A proline at the start of a short helix marks this site on N-alpha-acetyltransferase 60 from Bacteroidota. Isoleucine, leucine and lysine side chains lie near it, and polar loops form much of the surrounding surface.

Target sequence: MISIKELNKDNLDGFIQYLTIHLSENGQNETALFQPLSKQQSTLSNEWKAKFEDGMNKKNDEIGWRKVWVAVNEESNIVGHIDIRSQNQLNTEHRVLLGMGVDSNFRNLKIGHKLLEFIINYCRDNHKISWIDLQVLTNNIPATKLYEKMNFEQLSLTKDMYRIDNISYDYTSMTLNVET

The starting design, a 73-residue minibinder: MSAREEVREIKEEIKEERGEEAAYVFGMLAATRVNRKGMDASEVLDSIRDEFGVSSIEDLFDALENADPADYY

Computed backbone of the complex, before any changes:
């Protein structure tokens, strides 16, 4: 059983510990890249903390705002997260950009599906949000299949978007209309 | 050969025989078992076969091929 909780100042340090471990596994030991970051870039936890704190301290009508939830198991461990944030452009308040991740120990428990169901319902209940946008490395097959299963549609593919350790990666943009 | 190298070889075999999706599901399940639980490759295979409720390697490869990758994100 998992519960989904909003991130705040009281649980932020626990979230950063979770995220540090999660990012340290990016592209390691035959795990595909789930973030477009090199190994060295995946260990910069203080920079990530500042990014989340800055966005969480902004109001919903400010460029750069962010809202985060964590999935917590019966042992009170954070096992996954999902966030929505500003598109960082004027006149885009009706759209949010989605990010998420699931702890590698818990990927066989459908936590990603539960987090997406939660955020889709959250956005539907918020009458000011019409669209959920996301970007994902094209070769992240489990993620792209999950988004398709949740009715996200591909908007674009940007070939050769990233070069990380001399390997080229394509990037896929997807969207969901929460008003339908 | 280390557990990681053996898992890599098995993942490549699965990719060649059953495709990229099956290999990704296997890789995601195996990584945690090696990295956090310290299993060797034999223990990894036994543990994943138990998770799918199958008794043979061929049945495991069939199960991985039929798995929905979305369930393992």
């Amino acid at each position: 059983m998992i519960s989904i909780k909003e991130l705040n100042k009281d649980n932020l340090d626990g979230f950063i510990q979770y995220l540090t471990i999660h990012l340290s596994e990016n592209g390691q030991n035959e795990t595909a890249l789930f973030q477009p970051l090199s190994k060295q870039q995946s260990t910069l936890s203080n920079e990530w903390k500042a990014k989340f704190e800055d966005g969480m301290n902004k109001k919903n009508d400010e460029i750069g705002w962010r809202k985060v939830w964590v999935a917590v198991n019966e042992e009170s461990n954070i096992v996954g997260h999902i966030d929505i944030r500003s598109q960082n452009q004027l006149n885009t308040e009706h759209r949010v950009l989605l990010g998420m991740g699931v702890d590698s120990n818990f990927r066989n428990l459908k936590i990603g599906h539960k987090l997406l169901e939660f955020i889709i319902n959250y956005c539907r209940d918020n009458h000011k949000i019409s669209w959920i946008d996301l970007q994902v490395l094209t070769n992240n097959i489990p993620a792209t299949k999950l988004y398709e299963k949740m009715n996200f549609e591909q908007l674009s593919l940007t070939k050769d978007m990233y070069r990380i350790d001399n390997i080229s990666y394509d990037y896929t943009s997807m969207t969901l209309n929460v008003e339908t | 050969m280390s557990a990681r190298e053996e898992v890599r070889e098995i993942k490549e075999e699965i990719k060649e025989e059953r495709g990229e999706e099956a290999a990704y599901v296997f890789g995601m399940l195996a990584a945690t078992r090696v990295n956090r639980k310290g299993m060797d490759a034999s223990e990894v295979l036994d543990s994943i076969r138990d998770e799918f409720g199958v008794s043979s390697i061929e049945d495991l490869f069939d199960a991985l091929e039929n798995a929905d990758p979305a369930d393992y994100y």

Every structure here is a computed model, and every rise, fall or tie in rank is likewise an estimate that has not been measured. Each trial makes replacements in the binder and is compared with the template, meaning the best design so far.

Q: What does R8A/T32V/Y72W do to the starting design?

A: It ranks about the same, and the template stays. In the starting binder, Arg8 on the first helix forms a salt bridge with target Glu30, Thr32 on the second helix hydrogen-bonds to the backbone of target Ser104, and Tyr72 in the tail rests against target Asn108. Alanine has no charge for that bridge and valine has no hydroxyl, but the variant's placement is too uncertain to say what the new side chains touch.

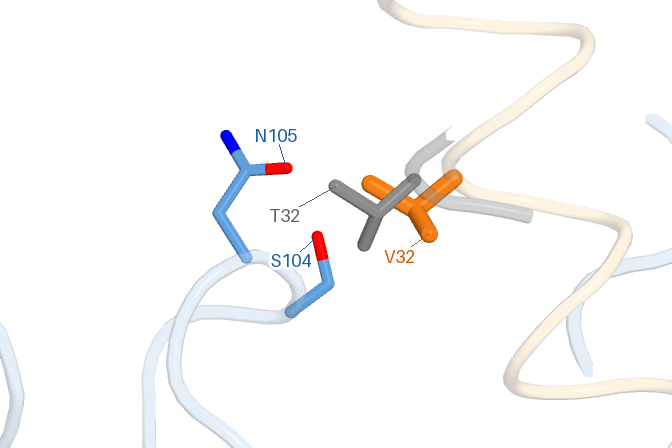
T32V near target Ser104 and Asn105, with the old side chain in gray, the new one in orange and the target's residues in blue. The close-ups each come from a single predicted structure, whose polar contacts are dashed; the discussion ignores those that don't recur across predictions.

Q: How does T32Y fare?

A: The rank is essentially unchanged. Tyrosine lies against target Ser104 and Asn105, as threonine does, but without the backbone hydrogen bond. Binder Arg36 also loses its bond to Ser104. The larger ring may make up for these losses, or the bonds may count for little. Threonine stays.

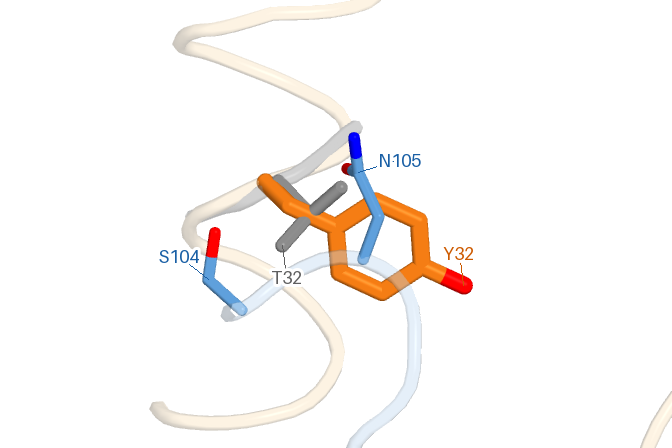
T32Y beside target Ser104 and Asn105.

Q: What comes of K11F/M28H/Y73R?

A: This variant ranks level with the template and is set aside. On the binder's first helix, phenylalanine leans on target Glu30, where lysine donated a hydrogen bond to the backbone. On the second helix, histidine keeps methionine's contact with target Pro142, touches Thr31 and hydrogen-bonds to Arg107. At the binder's tip, arginine preserves tyrosine's contacts and adds a bond to target Tyr147. However, binder Glu12 now lies near the like-charged Glu30, so gains and losses may cancel.

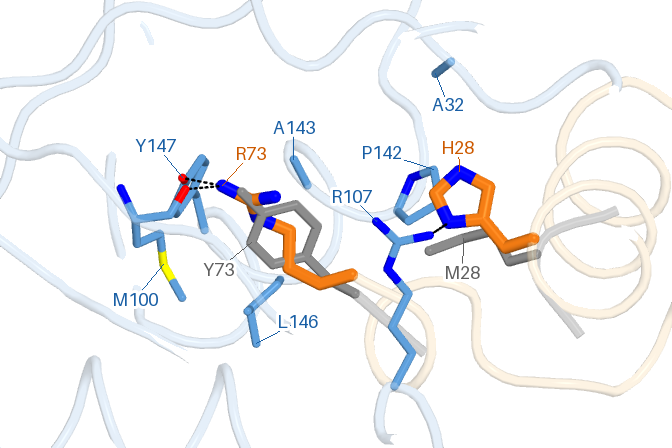
Y73R and M28H among target residues including Met100, Arg107, Pro142 and Tyr147.

Q: What happens with A70D?

A: The design ranks lower. Ala70, in the binder's tail, sits against target Lys145 and Leu146. The variant has no reliable modelled position, so its contacts offer no explanation. One possibility is that a larger, charged group fits poorly beside the leucine.

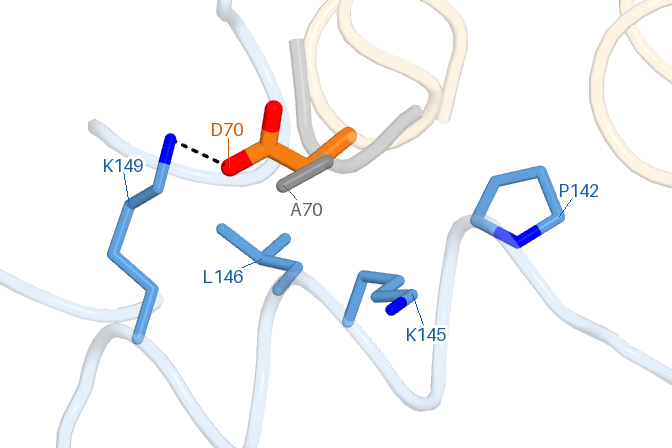
A70D near target Pro142, Lys145, Leu146 and Lys149.

Q: Where does Y24H land?

A: It ties, roughly, with the template. Tyr24, on the binder's second helix, covers target Ala32, Ile141 and Pro142. The smaller histidine ring gives up Ala32 but still meets the hydrophobic Ile141 and Pro142. Elsewhere, binder Glu20 leaves Ile141 and the contacts around target Asn29 rearrange. The replacement is not kept.

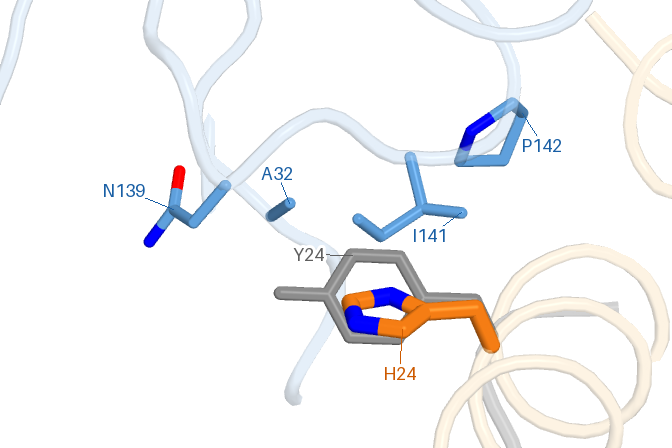
Y24H with target Ala32, Asn139, Ile141 and Pro142.

Q: What is the effect of A70G?

A: There is no appreciable change in rank, so alanine remains. Glycine removes the methyl group that touches target Lys145 and Leu146 and makes the tail more flexible. How this variant sits on the target is unclear, so the tie only tentatively suggests that the methyl is dispensable.

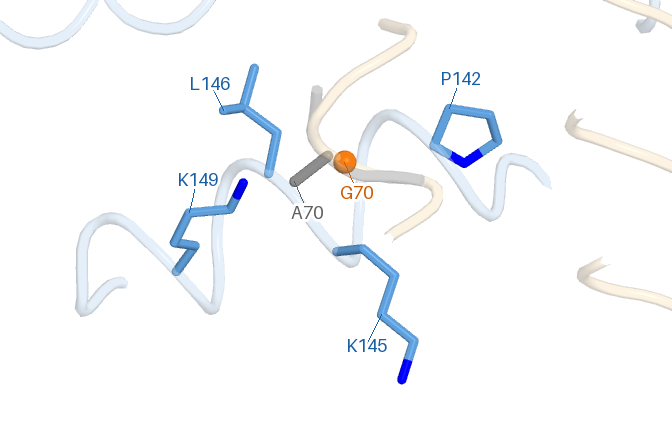
A70G near target Pro142, Lys145, Leu146 and Lys149.

Q: How does Y24A compare?

A: It ranks higher and becomes the template. Alanine still reaches target Ile141 and Pro142 while letting go of Ala32, and binder Asp71 gains a salt bridge with target Lys110. Histidine made the same direct contacts without a rise, so those alone do not explain the result. Removing the ring altogether may let the helix settle more comfortably against the hydrophobic patch.

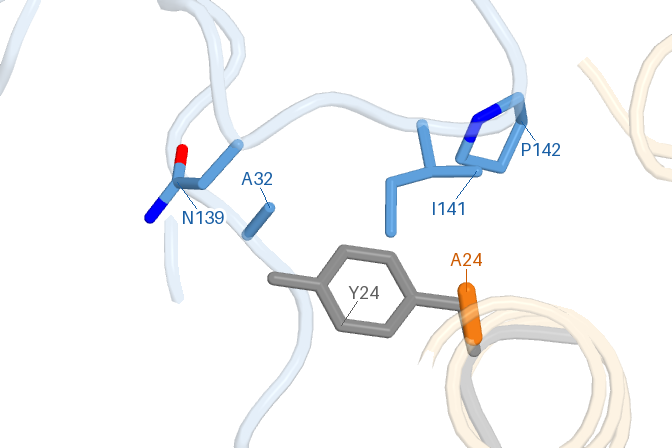
Y24A with target Ala32, Asn139, Ile141 and Pro142.

Q: With Ala24 in place, what does R4I/T32P/Y73Q bring?

A: The rank is higher, and all three replacements are carried forward. Isoleucine on the binder's first helix keeps arginine's contact with target Asn29, minus the hydrogen bond. Proline rests on target Ser104, where threonine bonded to the backbone. Glutamine at the tip stays against target Pro142, Ala143 and Leu146 but gives up tyrosine's hold on Met100. Binder Ala31 also comes to touch Asn29. Since hydrogen bonds are lost, a better fit of shapes may be responsible, but no single replacement can take the credit.

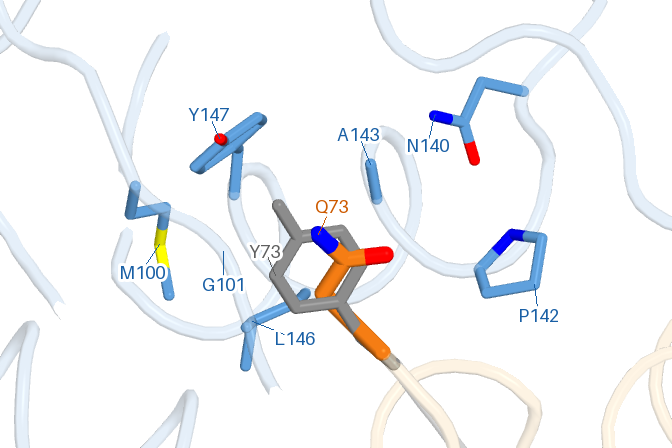
Y73Q among target residues including Met100, Pro142, Ala143 and Leu146.

Q: What follows from M28Q?

A: The design ranks higher, and Gln28 joins the template. In the binder's second helix, methionine lies against target Thr31, Arg107 and Pro142. Glutamine keeps the proline contact and uses its amide to hydrogen-bond to Arg107, while binder Ala70 now reaches target Lys149. A polar side chain of similar length plausibly suits this border between a hydrophobic patch and a charged loop.

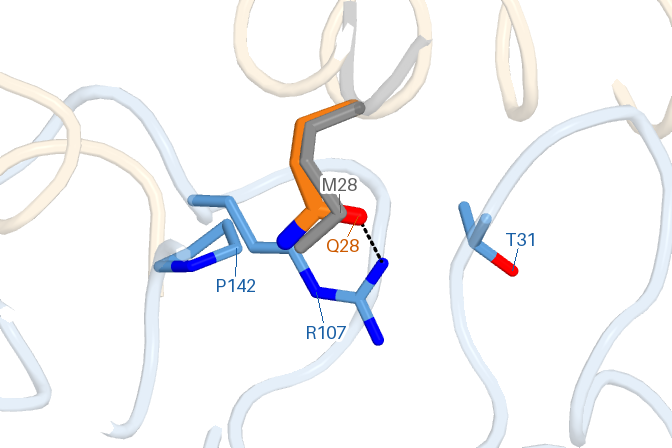
M28Q with target Thr31, Arg107 and Pro142.

Q: What does A70F do?

A: It ranks far lower. Phenylalanine touches the same target residues as alanine: Lys145, Leu146 and Lys149. Yet the binder's neighbouring Asp68 and Asp71 both lose their salt bridges to Lys149, and binder Ala31 leaves target Asn29. The bulky ring probably pushes the tail out of register with the lysine.

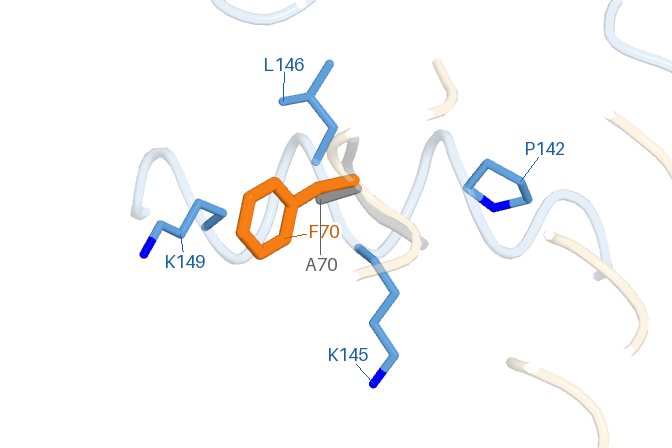
A70F against target Pro142, Lys145, Leu146 and Lys149.

Q: How does A70D behave on the current template?

A: Its rank is much lower. Aspartate keeps alanine's contacts with target Lys145 and Leu146, forms a salt bridge with Lys149 and hydrogen-bonds to His113. Meanwhile, binder Asp71 trades its bridge to Lys149 for one to target Lys110. The added charge thus seems to displace an existing pairing, and it may be costly to bury beside a leucine. Alanine is retained.

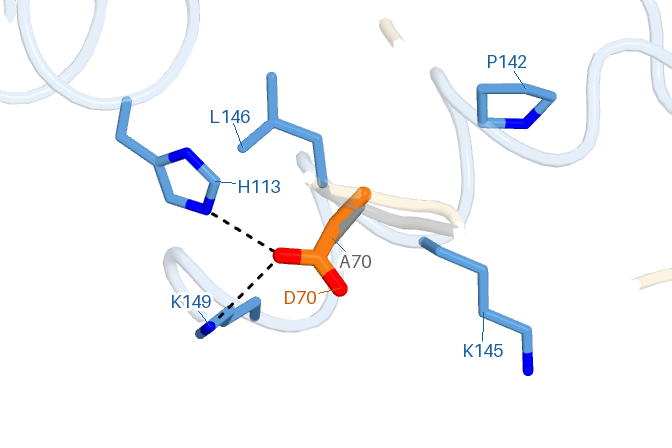
A70D with target His113, Pro142, Lys145, Leu146 and Lys149.

Q: What about E21Q/A31W/D71S?

A: This combination ranks far lower and is dropped. Glu21 on the binder's second helix and Asp71 in its tail form salt bridges with target Lys145 and Lys149, respectively; their neutral substitutes only graze the target. Tryptophan keeps alanine's contact with target Asn29 and adds Thr31, while binder Lys11 loses its grip on target Glu30. Lost charge pairing and added bulk are both plausible causes, and this trial cannot separate them.

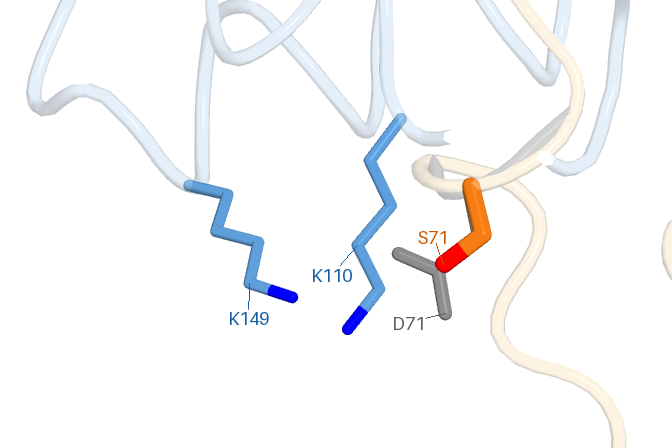
D71S near target Lys110 and Lys149.

Q: How does E51Y turn out?

A: A higher rank makes it the new template. Glutamate on the binder's third helix hydrogen-bonds to target Asn108, whereas tyrosine lies against that residue, perhaps offering the flat amide a broader surface. The rise comes even though binder Lys11 loses its salt bridge to target Glu30 and binder Gln28 loses its bond to target Arg107.

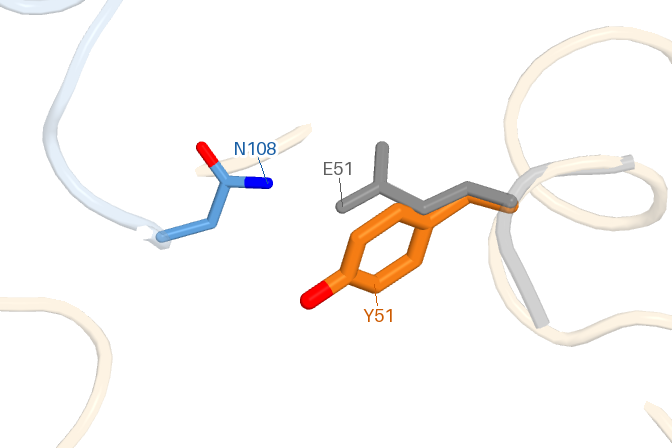
E51Y beside target Asn108.

Q: What does Q28M do now that Tyr51 is present?

A: The variant ranks lower, so glutamine stays. Binder Gln28 touches target Pro142, and methionine adds Thr31 and Arg107. In the tail, though, binder Ala70 loses target Lys149 and binder Gln73 loses a hydrogen bond to the backbone of target Ala143. Glutamine is preferred here even without its Arg107 bond, so its advantage may lie in letting the tail seat well.

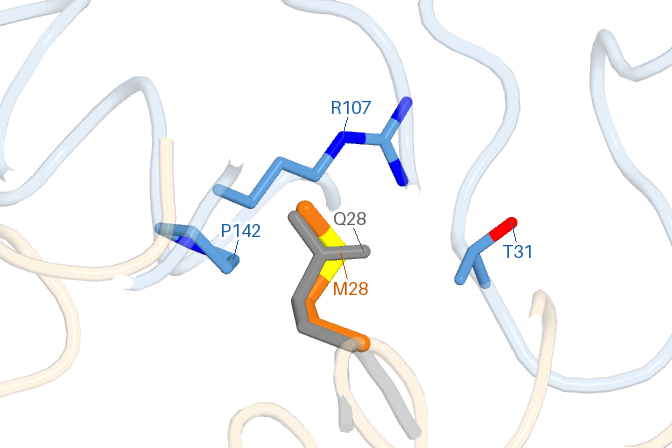
Q28M with target Thr31, Arg107 and Pro142.

Q: And A70F alongside Tyr51?

A: It ranks far lower than the template. The ring takes over alanine's contacts with target Lys145, Leu146 and Lys149, and binder Asp68 and Asp71 again part from Lys149. Binder Gln73 exchanges its bond to target Ala143 for backbone bonds with Arg107 and Gly112, and binder Gln28 bonds to Arg107 again. These gains apparently cannot offset the disturbance to the tail.

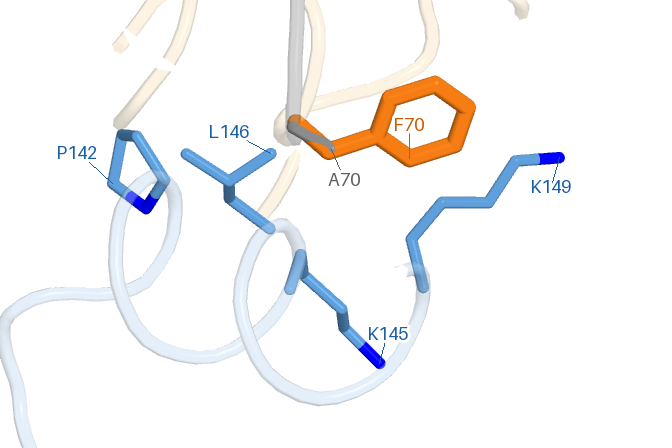
A70F against target Pro142, Lys145, Leu146 and Lys149.

The best design overall carries R4I/Y24A/M28Q/T32P/E51Y/Y73Q. It ranks far higher than the start, and its interface is predicted with confidence.

Final sequence: MSAIEEVREIKEEIKEERGEEAAAVFGQLAAPRVNRKGMDASEVLDSIRDYFGVSSIEDLFDALENADPADYQ

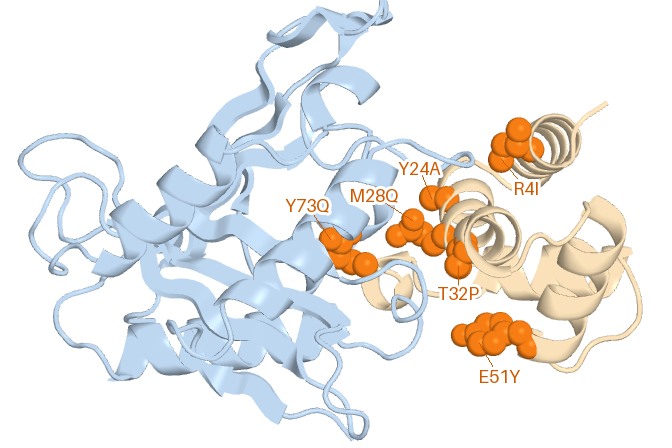
The final complex, with the target in pale blue, the binder in pale orange and the side chains that differ from the start as orange spheres.

For this target, the predictions favor a compact fit around its Ile141, Pro142 and Leu146. On the binder, that means alanine at 24, glutamine over methionine at 28, and a small residue at 70. Tyrosine at binder position 51 is favored against target Asn108. Binder Ile4, Pro32 and Gln73, facing target Asn29, Ser104 and Ala143 respectively, are supported only as a group.

Charge pairs frame this core in the final model. Binder Glu21 meets target Lys145, binder Asp68 and Asp71 meet target Lys149, binder Arg8 meets target Glu30, and binder Arg36 meets target Glu25 and Asp103. None is tested alone, but every steep fall in rank coincides with the loss of the bridge from Asp71 to Lys149. The predictions argue against an aromatic ring or an acid at binder position 70, and against neutralizing positions 21 and 71 while enlarging 31.